# Minibinder design review: a DUF3990 domain-containing protein from Clostridia

Target sequence: MEYKNNMNVIYHGSHIVNEKPSIIKDRYTKDFGYGFYCTRNKDEAIAESKIYKTPVVNVYELKDISGLKVKVFEEYNEEWLDFVAGCKNGGIHDYDVVEGFTTNDEIYEDIDAYLSGNIDKVAYLKLIKEECNKRQISFHNARALSKVVFLGSHTLK

Starting binder: LEEIVREAEYELEYATYYHKDRFETLARLFKGVLDAVLAQKDQGVSKKTVAEKKKRVIKQYKERFKRIAREYKEDLKDIVEELKEALEEAGQ

In silico complex, binder last:
């Protein structure tokens, strides 16, 4: 895929070409709540698409988001973990865009392991650092999605 | 419609990936937590306390592996039910 060097490009791995993404209710709770989730890493989007028989990588330009309410977690720390836990428990936030590390349900569940006294929270966070090395950017309303402009797609074999 | 069946298939593919990813992540975390507990012996924690924590960790993670399997089966049942409902609506 060939794009301008100064273009802010994000990717979404899927089973379909998704020219006009929307926020839909998924079966599984997402780390930052309901939203449209992208990655800045093309290889991560490729890998996600390949879980399907018809793998498609959608490519978007991310327009200027400086006028939006944006949360960026630069580290995976207690703040990030508490935010994710809140979203996984049905909490609602008012950010338009969130960017930060990925989790899964098992990483979230290991907070309870530290609470049972097996290891402390600092040891837990150190342990999951190797598991939470991927980043995602999420768009939580139509205002945020207006900044996500389709550039094209690549159907993989 | 064939589209209804295809959508159910894509949901199945993702559910299978999702729970497989949970299982693999849990296996790595299990090893990491066990290693961290065993290392406490070198950090002044008694052998008896380390043995008790080890037994507790094994029990906790065994139940978590079982929960993944149960939740996967529940998701498969939900996907099938949603497919049935969509096919019934399309047939009316």
């Amino acid at each position: 895929m060939e794009y301008k060097n100064n273009m802010n490009v994000i990717y979404h791995g899927s089973h379909i070409v998704n020219e006009k993404p929307s926020i839909i209710k998924d079966r599984y709770t997402k780390d930052f709540g309901y939203g449209f989730y992208c990655t800045r890493n093309k290889d991560e989007a490729i890998a996600e698409s390949k879980i399907y028989k018809t793998p498609v990588v959608n490519v978007y330009e991310l327009k200027d988001i400086s006028g939006l309410k944006v949360k960026v977690f630069e580290e995976y720390n207690e703040e990030w973990l508490d935010f994710v836990a809140g979203c996984k428990n049905g909490g609602i936030h008012d950010y338009d865009v969130v960017e930060g590390f990925t989790t899964n349900d098992e990483i979230y569940e290991d907070i309870d392991a530290y609470l049972s006294g097996n290891i402390d929270k600092v040891a837990y966070l150190k342990l999951i650092k190797e598991e939470c090395n991927k980043r995602q950017i999420s768009f939580h309303n139509a205002r945020a999605l207006s900044k996500v402009v389709f550039l094209g797609s690549h159907t993989l074999k | 419609l064939e589209e209804i069946v295809r959508e159910a298939e894509y949901e199945l593919e993702y559910a299978t990936y999702y729970h497989k990813d949970r299982f693999e992540t849990l296996a790595r975390l299990f090893k990491g937590v066990l290693d961290a507990v065993l290392a406490q012996k070198d950090q002044g924690v008694s052998k008896k306390t380390v043995a008790e924590k080890k037994k507790r960790v094994i029990k906790q993670y065994k139940e978590r592996f079982k929960r993944i399997a149960r939740e996967y089966k529940e998701d498969l049942k939900d996907i099938v039910e949603e497919l049935k409902e969509a096919l019934e609506e399309a047939g009316q």

All structures and binding effects described here are predicted by computation, not measured in a laboratory.

## Along the binder's first helix

The first candidate combines p.Glu11Ala and p.Glu13Gly. In the starting binder, Glu11 forms a salt bridge with target Arg27, and Glu13 rests against target Tyr52. The change seems to hurt predicted binding, and no reliable bound structure emerges. Alanine cannot pair with arginine, and glycine offers no side chain and tends to loosen a helix, so either could be responsible.

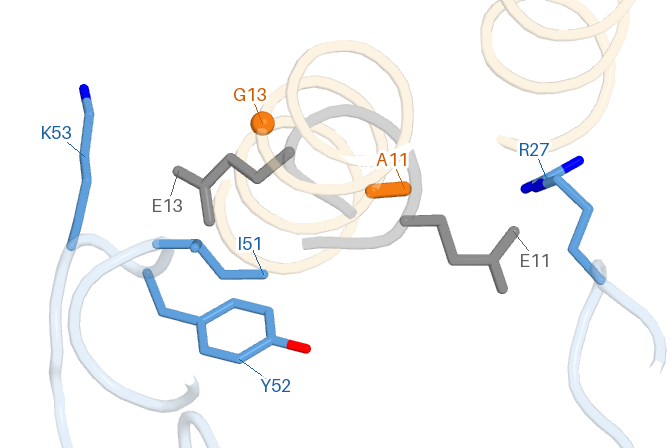
The p.Glu11Ala and p.Glu13Gly sites near target Arg27, Tyr52 and Lys53, with old side chains gray, new ones orange and target residues blue. Dashes in these pictures mark polar contacts in a single prediction; the text counts only contacts that most of the models share.

Next, p.Ala36Glu replaces a binder alanine that only grazes target Ile119. The substitution is expected to leave the strength of the complex about unchanged. The glutamate brushes target Ile119 and Ala123, apparently too lightly to matter. The starting design remains the parent sequence.

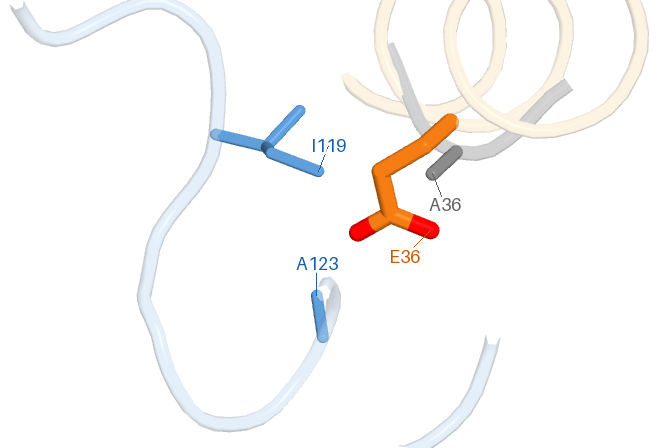
The p.Ala36Glu substitution beside target Ile119 and Ala123.

With p.Arg28Lys, the candidate alters a binder arginine that lies against target Glu131 and forms a salt bridge with it. Predicted affinity stands roughly level with that of the parent sequence, which is retained. Lysine keeps the bridge, though the packing disappears, as do contacts from binder Val57 and Gln60 to target Asn118. The positive charge may matter more here than arginine's shape.

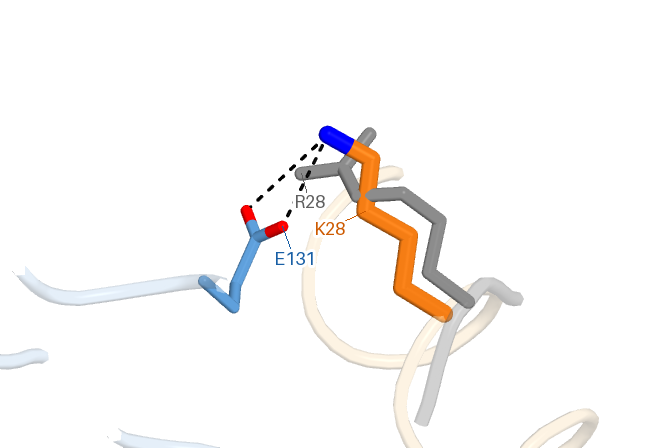
The p.Arg28Lys substitution with target Glu131.

## The second helix and the region around target Leu127

In the binder's second helix, p.Ala69Pro changes a residue with no consistent target contact. The modeled substitution appears to enhance binding, and this candidate becomes the parent sequence. Pro69 also stays clear of the target, while binder Lys53 now packs against target Asn118. Proline usually bends or disrupts a helix and might reposition this one, but the contacts do not establish a cause.

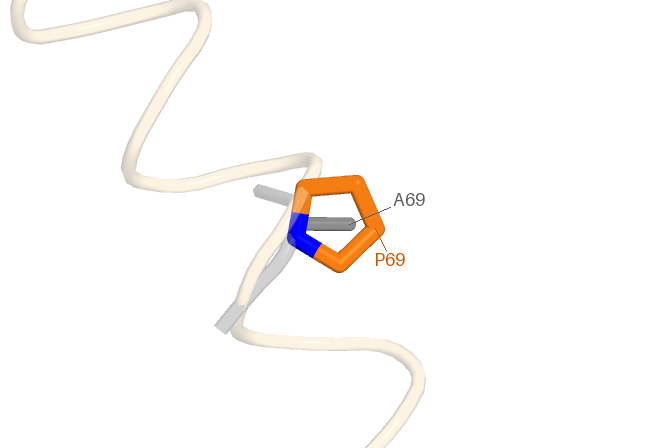
The p.Ala69Pro site, with no target residue close enough to draw.

The next candidate pairs p.Gly32Lys with p.Ala36Glu, at binder positions that only skim target Leu127 and Ile119, respectively. The variant is predicted to enhance affinity, and both substitutions are carried forward. Lys32 hydrogen-bonds to the backbone of target Leu127 and forms salt bridges with target Glu130 and Glu131, while Glu36 settles against target Ile119 and Leu127. Long side chains seem to span a gap here. Since p.Ala36Glu was neutral alone, the lysine is a plausible contributor, but it is never tested separately and the two may cooperate.

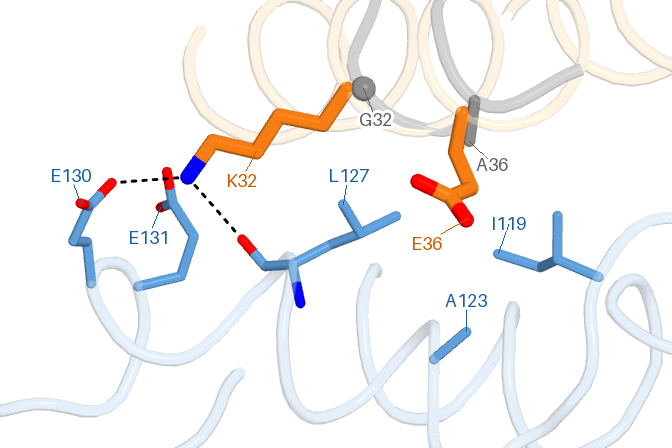
The p.Gly32Lys and p.Ala36Glu substitutions near target Ile119, Leu127, Glu130 and Glu131.

Another candidate makes p.Asp21Gly and p.Gln40Arg. Binder Asp21 lightly touches target Asn104, and Gln40 hydrogen-bonds to the backbone of target Asn118. In the prediction, the change seems to hurt, so it is dropped. Neither new residue holds a steady contact, and binder Lys53 and Arg56 lose contacts with the target's Gly117–Asn118 loop. A looser hold on that loop, or a helix softened by glycine, could explain the result.

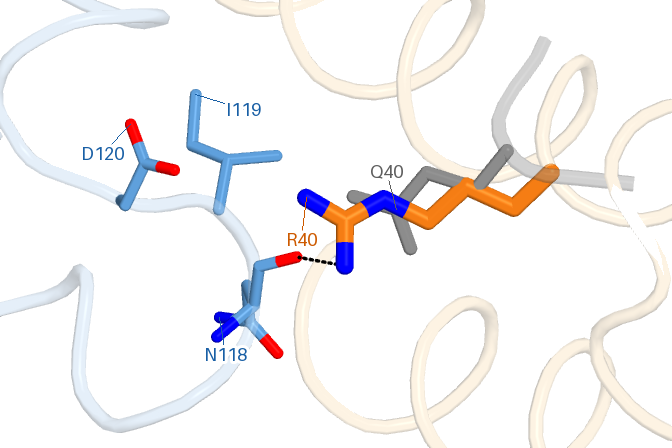
The p.Gln40Arg substitution near target Asn118, Ile119 and Asp120.

The substitutions p.Phe23Lys and p.Leu76Lys replace hydrophobic binder residues that have no lasting contact with the target. Together they are expected to strengthen the complex, and both enter the parent sequence. The lysines make no steady target contact either. Elsewhere, binder Leu29 gains packing against target Ile128, and binder Glu9 loses its hold on target Lys53. Added positive charge may suit the target's acidic surface, or the helices may shift, but the contacts leave the gain largely unexplained.

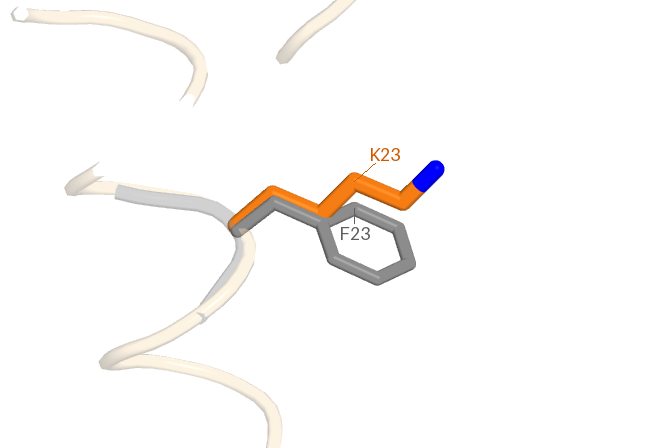
The p.Phe23Lys site, with no target residue near enough to show.

## The center of the interface and target Asp105 to Asp110

Binder Leu29, changed by p.Leu29Glu, nestles against target Glu106, Ile107 and Ile128. Predicted affinity after this substitution stands far below that of the parent sequence. The glutamate lies against target Tyr124 instead, and binder Tyr61 and Arg64 lose their bonds to target Asp110. A carboxylate probably fits poorly in a hydrophobic patch bordered by acids.

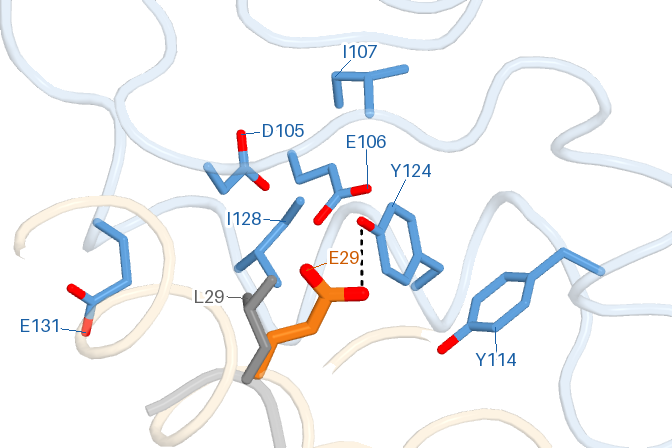
The p.Leu29Glu substitution among target Glu106, Ile107, Tyr124 and Ile128.

The following candidate combines p.Leu26His and p.Leu29Lys. Both binder leucines contact target Glu106, and Leu29 also meets target Ile107 and Ile128. The modeled pair appears to impair binding severely. His26 keeps its packing and adds a hydrogen bond to target Glu106. Lys29 forms a salt bridge with target Asp110 and touches target Glu131, but leaves both isoleucines. The histidine may share the blame, yet results with both charges at position 29 suggest that hydrophobic packing is what counts there.

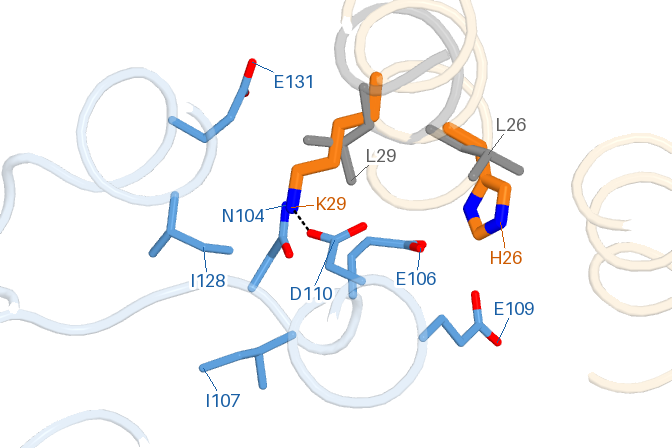
The p.Leu26His and p.Leu29Lys substitutions near target Glu106, Ile107, Asp110 and Ile128.

With p.Tyr18Arg and p.Ile79Tyr, both helices change. Binder Tyr18 packs against target Tyr28 and Asp105 and hydrogen-bonds to the latter, while Ile79 leans on target Arg27. The variant is computed to reduce affinity and is set aside. Arg18 still meets target Tyr28 and forms a salt bridge with target Asp105; Tyr79 keeps the arginine contact and hydrogen-bonds to target Tyr28. These polar gains may not offset the loss of an aromatic ring, or the lost packing of binder Leu26 on target Glu106 and binder Leu29 on target Ile128.

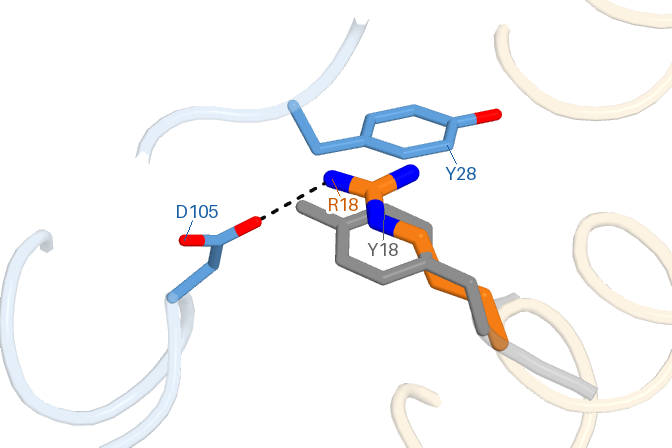
The p.Tyr18Arg substitution with target Tyr28 and Asp105.

Next come p.Leu26Asn and p.Val33Met, where binder Leu26 rests on target Glu106 and Val33 on target Ile119 and Tyr124. The change seems to hurt modeled binding. Both new residues keep those partners, and Asn26 adds a hydrogen bond to target Glu106, but binder Glu36 loses contact with target Ile119. Methionine may crowd its neighbor, or asparagine may support the helix less well than leucine.

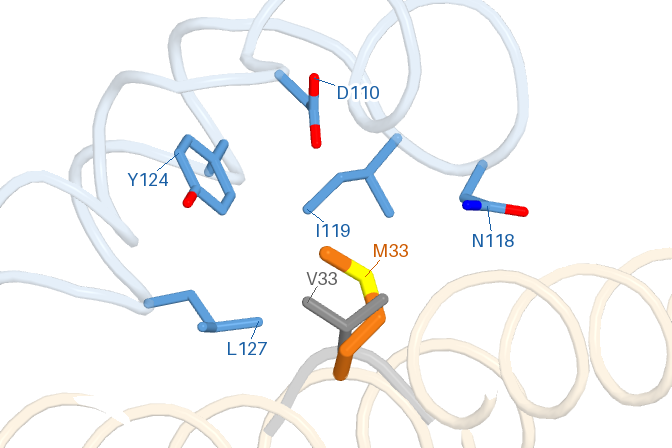
The p.Val33Met substitution near target Ile119, Tyr124 and Leu127.

## The ends and flanks of the interface

One candidate joins p.Glu13Ile to p.Ile79Val. Binder Glu13 lies against target Tyr52 and Lys53 and hydrogen-bonds to the lysine's backbone, while Ile79 contacts target Arg27. The pair is expected to weaken the complex greatly, and its binding position cannot be predicted with confidence. Isoleucine's side chain cannot make that hydrogen bond and valine has less reach, but their effects cannot be separated.

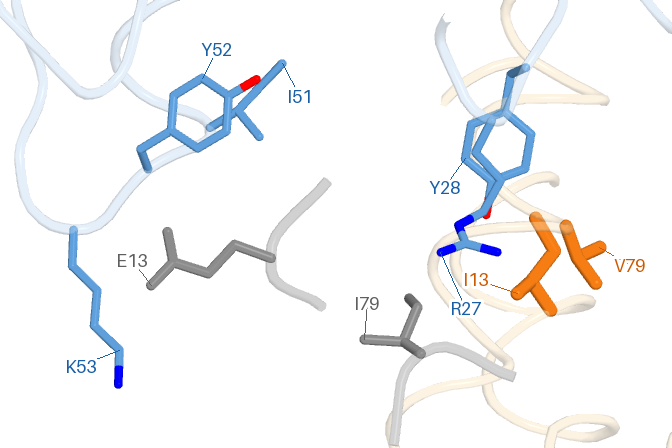
The p.Glu13Ile and p.Ile79Val variant laid onto the parent's pose, near target Arg27, Tyr52 and Lys53.

On its own, p.Glu13Gln replaces the same binder glutamate beside target Tyr52 and Lys53. Computed affinity stands about level with that of the parent sequence, which keeps Glu13. Glutamine preserves the packing and the backbone hydrogen bond. Length and hydrogen bonding therefore seem more important than charge, consistent with the glycine and isoleucine candidates.

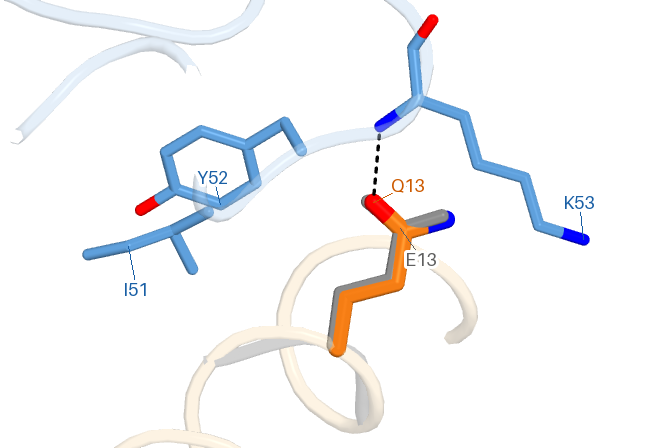
The p.Glu13Gln substitution beside target Ile51, Tyr52 and Lys53.

The substitutions p.Gln40Ser and p.Tyr61Lys affect binder residues that hydrogen-bond to the backbone of target Asn118 and to target Asp110, respectively. In the model they appear to impair binding sharply, leaving no dependable bound arrangement. Serine may be too short to reach the loop, and flexible lysine may be a poor replacement for tyrosine's rigid ring. Either could account for the loss.

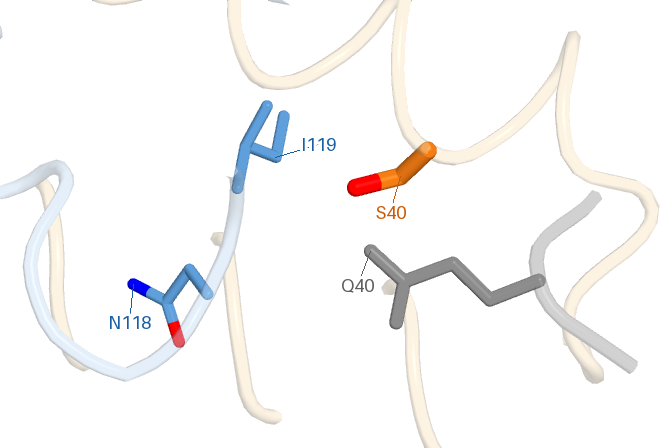
The p.Gln40Ser substitution laid onto the parent's pose, near target Asn118 and Ile119.

Near the binder's amino terminus, p.Glu7Pro and p.Tyr10Gln replace a glutamate hydrogen-bonded to target His15 and a tyrosine packed against target His15 and Tyr52. The variant is predicted to be roughly affinity-neutral and is not adopted. Pro7 has no steady contact, Gln10 keeps both partners, and binder Glu13 loses its bond to the backbone of target Lys53. This edge seems tolerant, and that bond alone is unlikely to explain the preferences at position 13.

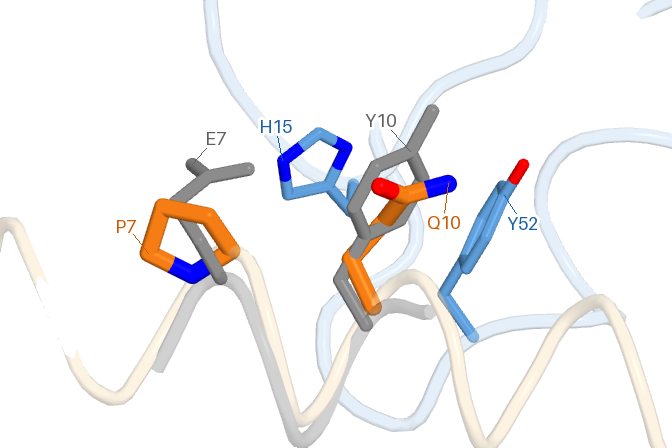
The p.Glu7Pro and p.Tyr10Gln substitutions near target His15 and Tyr52.

Another pairing is p.Tyr18Ile with p.Ile79Tyr, replacing the binder tyrosine that meets target Tyr28 and Asp105 and the isoleucine on target Arg27. The change seems to hurt predicted binding badly. Ile18 retains only target Tyr28, and Tyr79 merely grazes target Arg27 and Tyr28. The earlier Arg18 candidate also carries Tyr79 and loses less, which suggests that position 18 benefits from a polar group able to reach target Asp105.

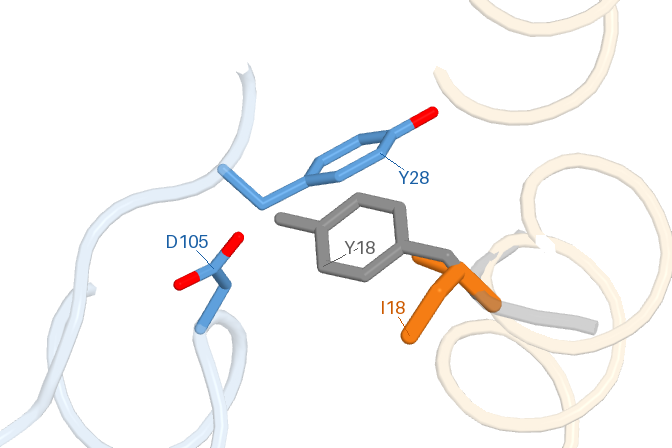
The p.Tyr18Ile substitution with target Tyr28 and Asp105.

The pair p.Tyr14Phe and p.Glu36Asp trims binder Tyr14, which sits against target Tyr28, Ile51 and Tyr52, and Glu36, which touches target Ile119 and Leu127. It is expected to weaken the complex. Phe14 keeps all its partners, but Asp36 no longer reaches target Ile119, and binder Val33 loses target Ile119 and Tyr124. The shorter acid may loosen this patch, although a role for the missing hydroxyl cannot be excluded.

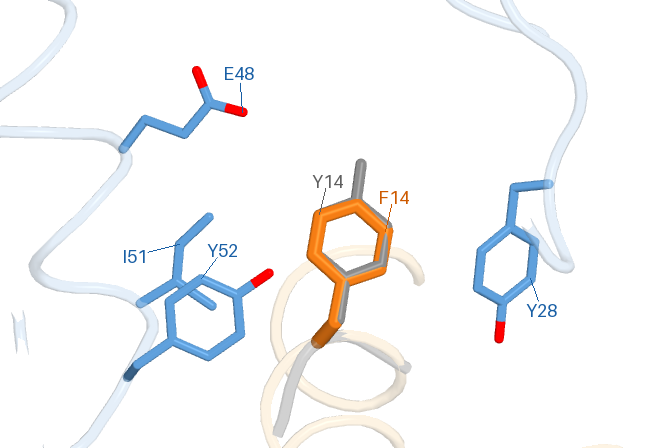
The p.Tyr14Phe substitution among target Tyr28, Glu48, Ile51 and Tyr52.

In p.Arg28Asn with p.Arg67Lys, the original binder arginines form salt bridges with target Glu131 and Glu109, respectively, and Arg28 also packs against its partner. Predicted affinity stands below that of the parent sequence. Lys67 keeps its bridge, whereas Asn28 scarcely reaches target Glu131. Because lysine was tolerated at position 28, losing charge and reach there is a likely cause, though neither substitution is isolated.

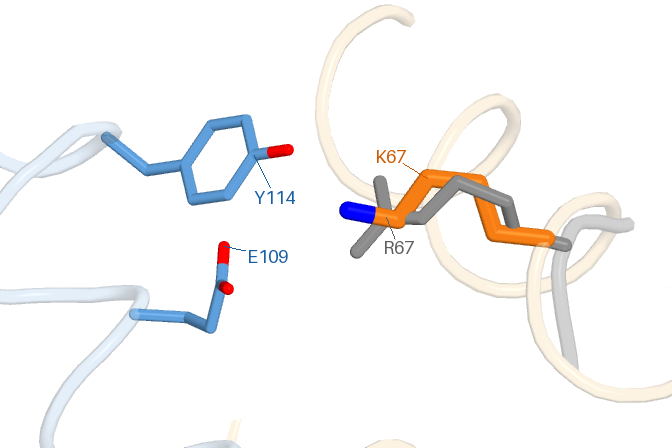
The p.Arg67Lys substitution near target Glu109 and Tyr114.

## The interface as a whole

The best design carries p.Phe23Lys, p.Gly32Lys, p.Ala36Glu, p.Ala69Pro and p.Leu76Lys. It is predicted to bind far better than the starting binder, with a confidently modeled interface.

Final binder: LEEIVREAEYELEYATYYHKDRKETLARLFKKVLDEVLAQKDQGVSKKTVAEKKKRVIKQYKERFKRIPREYKEDKKDIVEELKEALEEAGQ

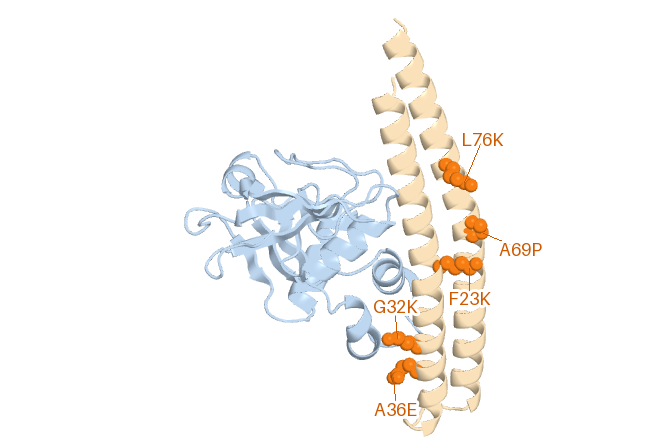
The final complex, with the target pale blue, the binder pale orange and side chains that differ from the start as orange spheres.

The predictions favor a hydrophobic center, with binder Leu29 against target Ile107 and Ile128, flanked by Leu26 and Val33. Around it they favor long, positive binder side chains facing target acids: arginine or lysine at 28 and Lys32 toward target Glu131, with Glu36 alongside reaching target Ile119 and Leu127. Binder Arg22, Arg64 and Arg67 pair with target Glu106, Asp110 and Glu109, although their individual contributions are untested.

Toward the ends, the favored binder keeps Tyr18 between target Tyr28 and Asp105, an aromatic ring at 14, glutamate or glutamine at 13, and Ile79 on target Arg27. It also keeps Gln40 at the target's Asn118 loop and Tyr61 on target Asp110. Much of this evidence comes from paired substitutions. Binder Pro69, Lys23 and Lys76 accompany predicted gains without steady target contact, so their value may be specific to this scaffold.

Above all, the predictions argue against charge at binder position 29. They also discourage shortening side chains that reach polar target groups, and trading established packing for a new hydrogen bond or salt bridge.